A site built from a helix lying beside beta strands asks two things of a binder. It must fit around exposed aromatic and charged side chains, and it must bring its own backbone close enough to hydrogen-bond with the target's. Here a nanobody faced such a site on a DNA-binding Lrp family transcriptional regulator from Rhizobiaceae.

Target sequence: MKPIFVQLQCAPGKTYEVADAIYKKEIVSEMYSTSGDYDLLIKVYVEEGEDIGKFINDNIATVPGISRSLTTLTFNAF

Starting nanobody: QVQLVESVGGLVQPGDSLRLSCAASGPTDGIMAVAWFRQVPGKEREFVSHITPGGYAKYADSVEGRFTISRDSAKRTVYLQMNTLAPEDTAAYYCAASETLSLYYGNPKAYGSWGQGTLVTVSS

Predicted starting complex, target first:
């Protein structure tokens, strides 16, 4: 399994509602609230060979209250 | 540093109720979960419940339906309402806080801040 990182910008006042909705899906390794352009940083482990685009669409993009998302793939851990 | 202070516990009889509180002070803005753990002497700390800032709660199977966790953000306080107490609920109860939400929420190592604990005794 390899980690991916997802940053979410949430609609005003919706950050904790979005966080709870994603947390309920039981996919989150770690989730943090953050400052700056994004409101949430999420670490998720995905199966080898899994379609990451479909994974995001099914589990993240379906959650109401998300204004932007940025998915960062990983190649190597150092 | 975040400081957590539990209310005084107590000695109660089977079937009784008791409400614990956990008051948080210091830099609380980064807290993503507040949890209750309990420990019987000679055993590891056991997850009881946790709650998120948004109000989503999780419970250990052994307490679900009997215990309710809640929060009052204005008072920076989390409560554990313990109903239908039984002798197996006798333990030291600890409040804990984490700056992350995690699938590992049942592991004490996921929590960076801890209260001193309070004893709850349910007579047999």
């Amino acid at each position: 399994m390899k980690p991916i990182f997802v940053q979410l910008q949430c609609a005003p006042g919706k950050t904790y509602e979005v966080a709870d909705a994603i947390y309920k899906k039981e996919i989150v390794s770690e989730m943090y609230s953050t400052s700056g352009d994004y409101d949430l940083l999420i670490k998720v482990y995905v199966e080898e060979g899994e379609d990451i685009g479909k994974f995001i669409n099914d589990n993240i993009a379906t959650v109401p209250g998300i204004s932007r998302s940025l998915t960062t793939l990983t190649f190597n851990a150092f | 540093q975040v400081q957590l202070v539990e209310s005084v516990g107590g000695l109660v009889q089977p079937g009784d109720s008791l409400r614990l509180s956990c008051a948080a002070s210091g830099p609380t803005d980064g807290i993503m979960a507040v949890a209750w753990f309990r420990q019987v002497p000679g055993k590891e700390r056991e997850f009881v419940s946790h709650i998120t800032p948004g109000g989503y709660a999780k419970y250990a199977d052994s307490v679900e339906g009997r215990f309710t966790i809640s929060r009052d953000s204005a008072k920076r306080t989390v409560y554990l309402q313990m109903n239908t107490l039984a002798p197996e609920d006798t333990a030291a109860y600890y409040c804990a806080a984490s700056e992350t939400l995690s699938l590992y929420y049942g592991n004490p190592k996921a929590y960076g801040s801890w209260g001193q604990g309070t004893l709850v005794t349910v007579s047999s």

All structures and binding effects were predicted by computation, and none was measured. Residues are numbered sequentially along each chain, without an antibody numbering scheme.

At the start, CDR2 lay against the target's helix at Y16, D20, Y23 and K24, while CDR3 followed the target from E26 to Y32. Each step modified the best design so far, called the parent, and was compared with it.

The first step combined L101A and S102F in CDR3. L101 rested against target Y23 and M31 and paired with the M31 backbone, while S102 hydrogen-bonded to target Y23 and S29. Predicted binding was much weaker, and no reliable pose emerged. Alanine may have left a hydrophobic gap, or phenylalanine may have crowded the strand.

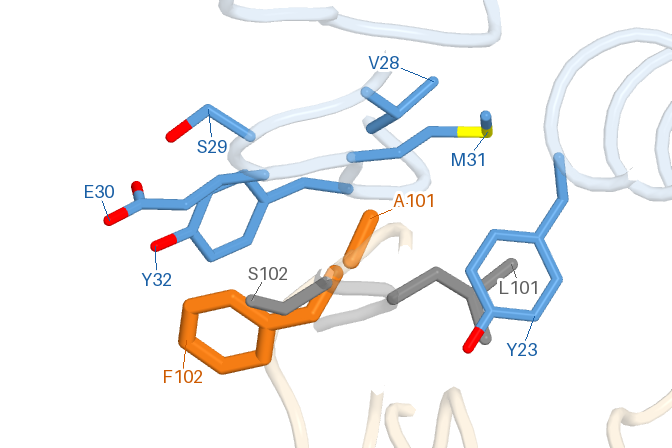
L101A and S102F are laid onto the parent's pose, with old side chains in gray, new ones in orange, and target residues including Y23, S29 and M31 in blue. The close-ups each come from a single predicted structure, whose polar contacts are dashed; the text goes by what most predictions agree on, which may be fewer bonds.

Next came T100R with S102R. T100 touched target Y32 and hydrogen-bonded to the M31 backbone, much as S102 did to the backbone of target S29. The pair was computed to be highly unfavorable and left the binding mode uncertain. Two long, positive side chains were probably hard to accommodate so near the strand.

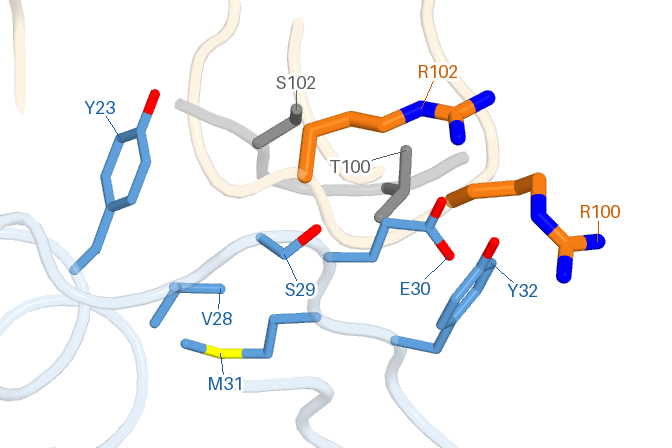
T100R and S102R are laid onto the parent's pose near target S29, M31 and Y32.

Step three paired G54N in CDR2 with L103T in CDR3. G54 only grazed target Y16 and D20, whereas L103 lay against target E26 and V28 and shared a backbone hydrogen bond with V28. The variant was predicted to bind far more weakly and could not be placed with confidence. Losing a flexible glycine or adding a beta-branched threonine could have distorted a loop.

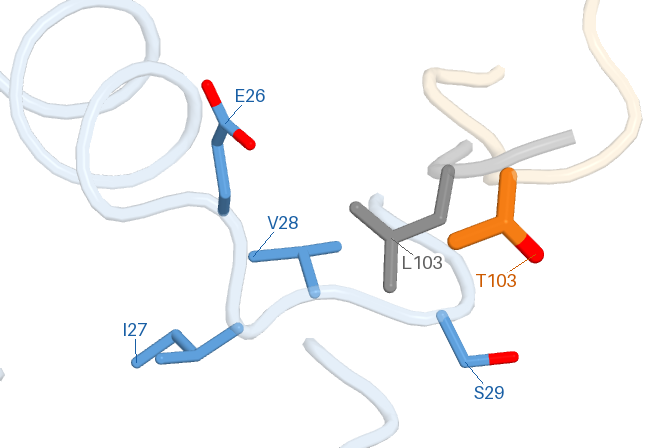
L103T is shown beside target E26, I27, V28 and S29.

Y56R and T100V followed. Y56 covered target D20, Y23 and K24, with its backbone bonded to D20, and T100 met target M31 and Y32. These substitutions were expected to reduce affinity sharply. No dependable complex resulted, perhaps because arginine could not replace a flat ring on the helix, although the two effects were not separated.

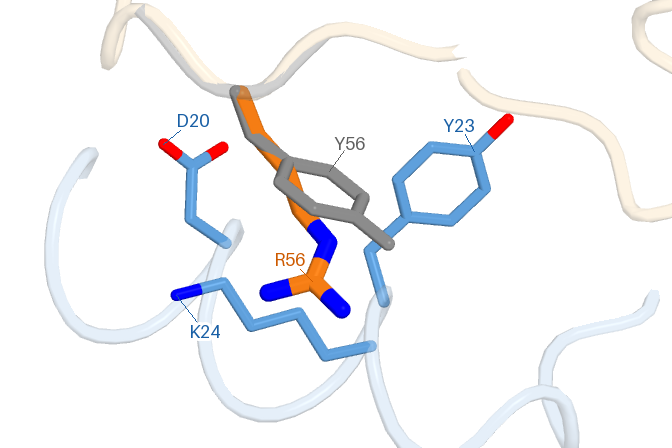
Y56R is laid onto the parent's pose against target D20, Y23 and K24.

Step five combined T100V with L101I, changing the threonine bonded to the target's M31 backbone and the leucine against target Y23 and M31. Predicted binding was stronger, and this design became the parent. V100 lay against target E30 and Y32, while I101 preserved leucine's contacts, including the backbone pairing. Binder M32 gained contact with target M31 and Y32, and the backbone of binder G55 bonded to target D20. Meanwhile, binder S102 lost its hydrogen bonds and L103 left target E26. Better nonpolar fit plausibly outweighed the lost polar contacts, though neither substitution could be credited alone.

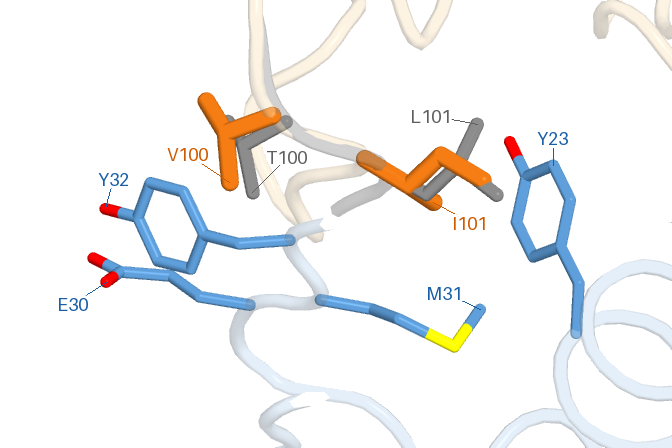
T100V and L101I are shown with target Y23, E30, M31 and Y32.

On this parent, step six introduced H50F and G55E. H50 both touched and hydrogen-bonded to target Y23, and G55 had its backbone bond to target D20. The result was computed to be strongly unfavorable, with no well-defined pose. Phenylalanine cannot make histidine's hydrogen bond, and glutamate may have been repelled by D20.

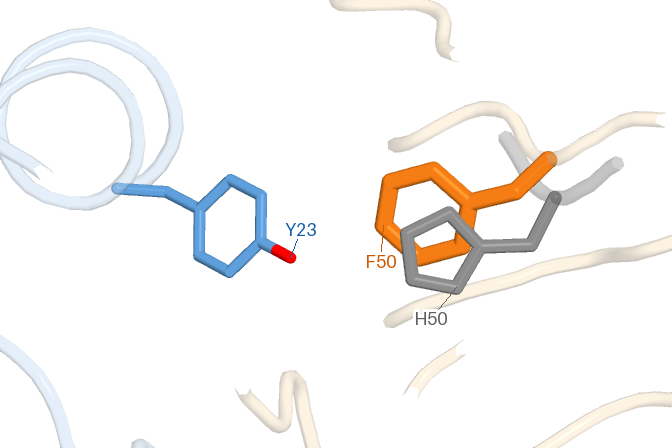
H50F is shown next to target Y23.

V100W and I101Y then placed aromatic rings where valine met target E30 and Y32 and isoleucine met target Y23 and M31. Predicted binding was far weaker. The pose was unresolved, but such bulk could have held CDR3 too far from the strand for backbone pairing.

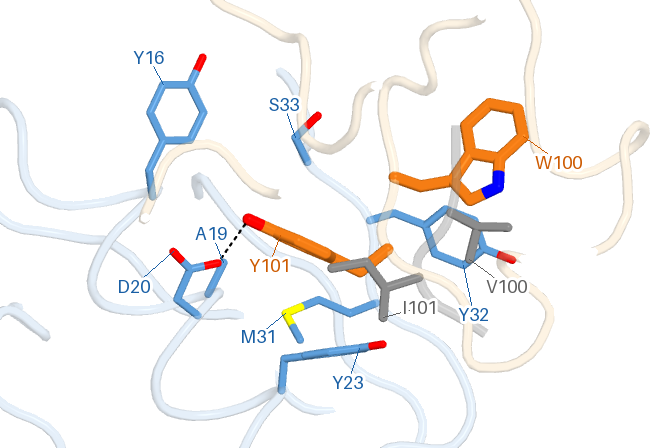
V100W and I101Y are shown among target residues including Y23, M31 and Y32.

Step eight made the single substitution P53A, at a CDR2 proline resting on target Y16. It was expected to reduce affinity greatly, and the nanobody had no convincing placement. Proline may have helped shape the loop in this particular parent, but the contacts did not explain so large an effect.

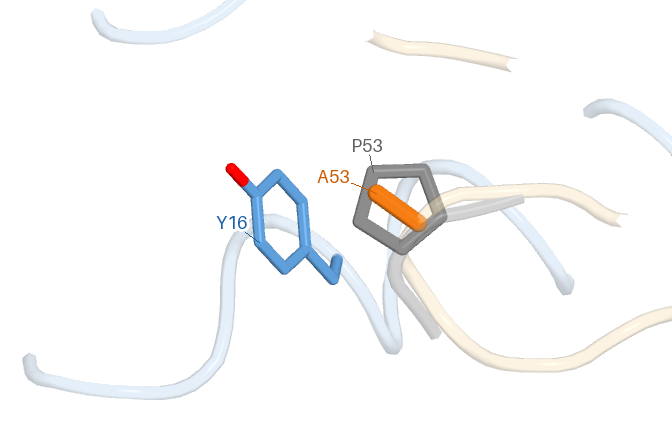
P53A is shown beside target Y16.

P53W instead offered target Y16 a large aromatic ring in place of that proline. The variant was predicted to bind much more weakly. No reliable pose was found, possibly because tryptophan needed more room than the helix allowed.

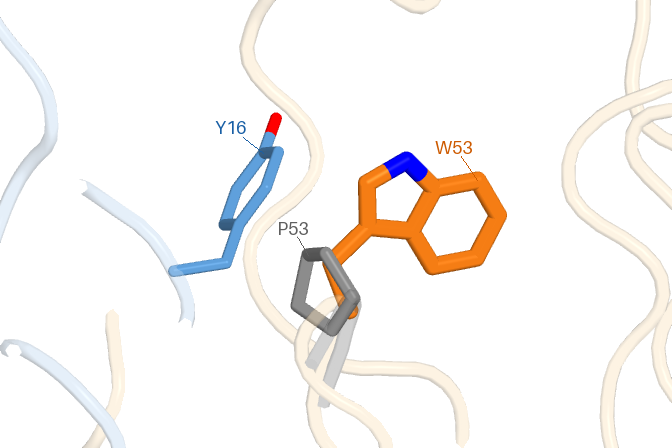
P53W is shown beside target Y16.

Step ten combined P53G, again opposite target Y16, with V100M, where valine touched target E30 and Y32. This was computed to be unfavorable. G53 scarcely reached Y16, while M100 kept valine's partners. Binder S102 regained its bond to target S29, but binder M32 lost contact with target M31. Poorer packing in either region could have been responsible.

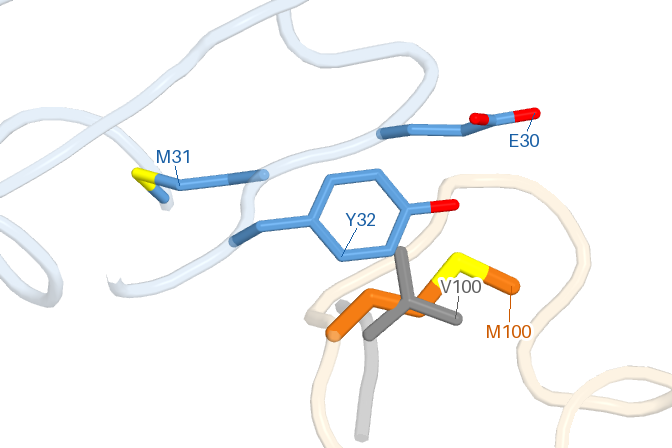
V100M is shown with target E30, M31 and Y32.

H50L and K58R changed two residues that lay against target Y23, the histidine also supplying a hydrogen bond. Together they were expected to reduce affinity severely, and the complex became uncertain. As with phenylalanine earlier, loss of histidine's polar contact was a possible cause, but each variant carried a second substitution.

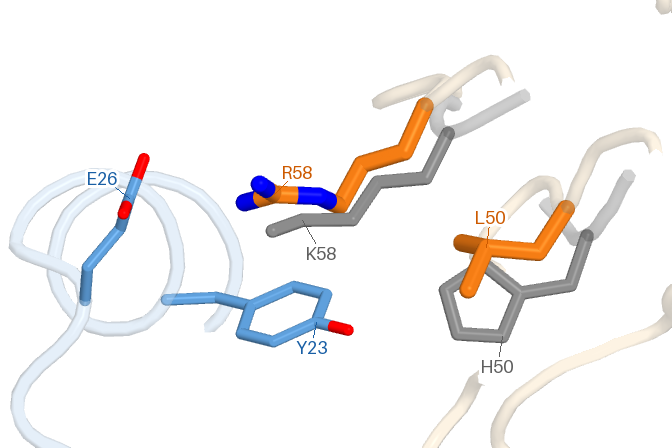
H50L and K58R are shown with target Y23 and E26.

Step twelve made G30E in CDR1 and L103G in CDR3. Binder G30 just brushed target S33, while L103 now rested on target S29 and paired with its backbone. Predicted binding was much weaker, without a trustworthy pose. Glycine at 103 may have removed packing and loosened the paired backbone, and the added charge may also have contributed.

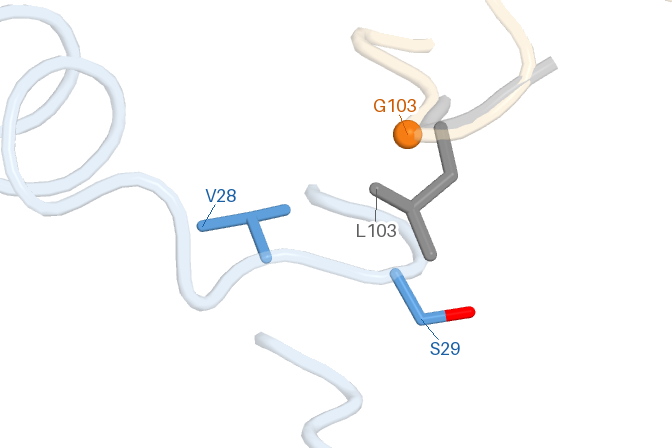
L103G is shown near target V28 and S29.

L103Q alone then put a polar amide in place of the leucine on target S29. This design was predicted to bind more tightly and became the parent. Q103 retained the packing and backbone pairing and added a hydrogen bond to S29. Because nothing else was substituted, the gain belonged to glutamine, probably because an amide suits a neighboring serine better than a hydrocarbon does.

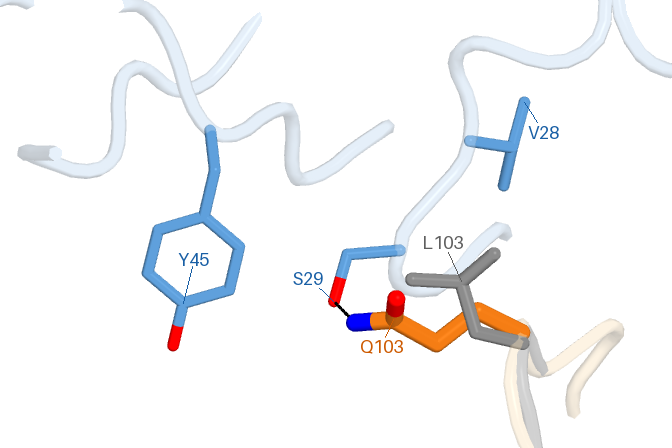
L103Q is shown with target V28, S29 and Y45.

Step fourteen joined E99L to Q103N. E99 made only glancing contact with target M31 and Y32, and Q103 held its added bond to target S29. The pair was expected to enhance affinity, and both were carried forward. L99 remained peripheral, and N103 kept the packing and backbone pairing but lost the extra bond. However, binder Y104 now lay against target E30 and hydrogen-bonded to it. The shorter amide may have let the loop settle differently, or removing a negative charge may have eased the approach to E30.

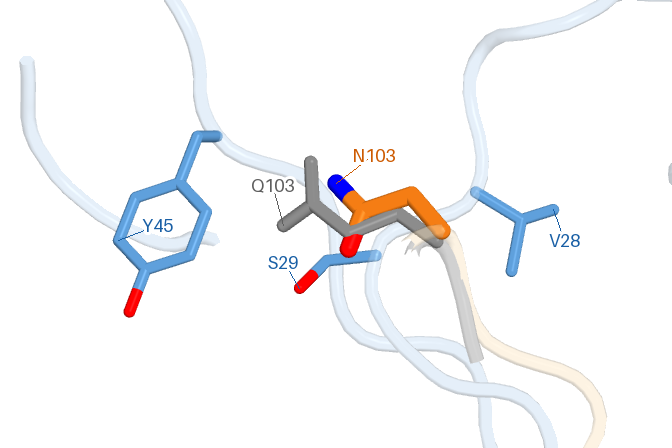
Q103N is shown with target V28, S29 and Y45.

I101S and S102Y came next. I101 contacted target Y23 and M31, while S102 only skimmed target Y23, S29 and E30. The variant was computed to be very unfavorable and had no clear binding mode. It echoed the first step, suggesting that shrinking 101 while enlarging 102 puts bulk in the wrong place.

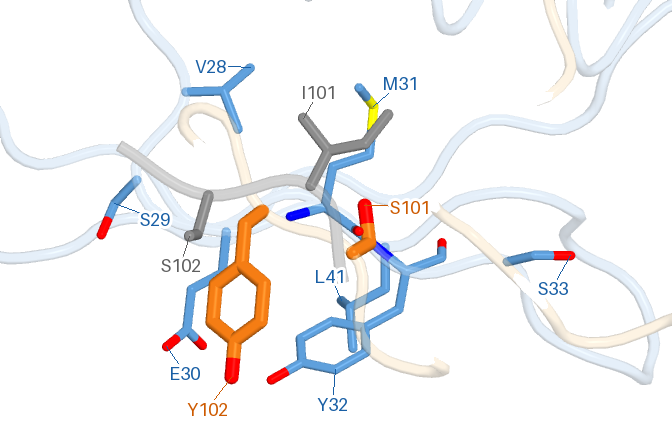
I101S and S102Y are laid onto the parent's pose near target S29, E30, M31 and Y32.

Step sixteen paired P53A with Y104K, replacing the proline on target Y16 and the tyrosine bonded to target E30. Predicted binding was weaker. A53 still touched Y16, but K104 found no lasting partner, despite a charge opposite to that of E30. Losing the tyrosine's contacts was the likelier cause.

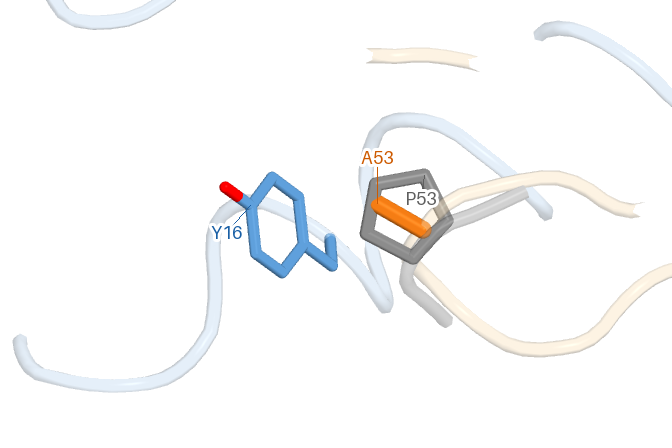
P53A is shown against target Y16.

Step seventeen combined I31V in CDR1 with P53A. Binder I31 had no consistent target contact, and P53 lay on target Y16. Predicted binding was essentially unchanged, so the parent was kept. A53 maintained the Y16 contact, V31 lightly touched the same ring, and binder S102 gained contact with target E30. The contrast with step eight suggested that the cost of alanine depended on context, whether the valine or the altered CDR3.

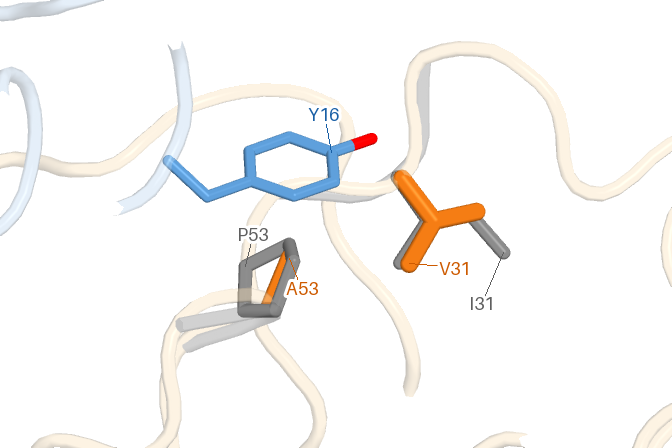
I31V and P53A are shown with target Y16.

The best design overall came from step fourteen. It carried E99L, T100V, L101I and L103N and was predicted to bind far more tightly than the starting nanobody.

Final nanobody: QVQLVESVGGLVQPGDSLRLSCAASGPTDGIMAVAWFRQVPGKEREFVSHITPGGYAKYADSVEGRFTISRDSAKRTVYLQMNTLAPEDTAAYYCAASLVISNYYGNPKAYGSWGQGTLVTVSS

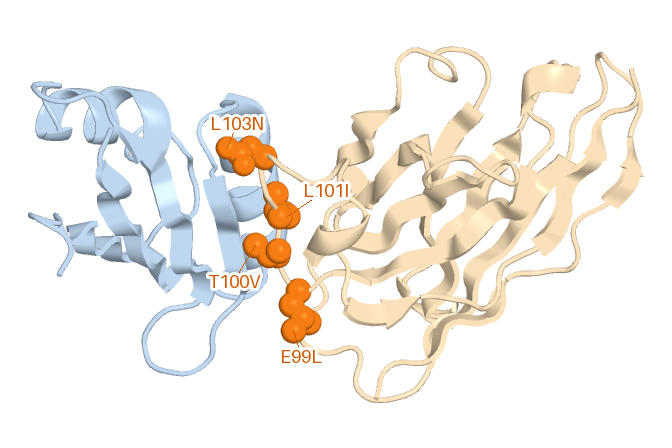
The final complex is shown with the target in pale blue, the binder in pale orange, and side chains that differ from the start as orange spheres.

Against the target's helix, the predictions favored keeping the original CDR2. Its H50 hydrogen-bonded to target Y23, T52 bonded to target D20, aromatic Y56 covered the helix, and K58 formed a salt bridge with target E26. Proline was the safest choice at binder position 53, although alanine was tolerated in one setting.

Along the strand, they favored compact hydrophobic side chains at binder positions 100 and 101, supported by binder M32, with a small serine at 102, an amide at 103 facing target S29, and tyrosine at 104 facing target E30. Leucine at 99 was favored only as part of a pair. Backbone bonds from binder 101 and 103 to target M31 and S29 tied this arrangement together. The choices to avoid, inferred mostly from paired substitutions, were large aromatics or arginine at 100 to 102, very small residues at 101 or 103, tryptophan at 53, and replacement of H50, Y56 or Y104.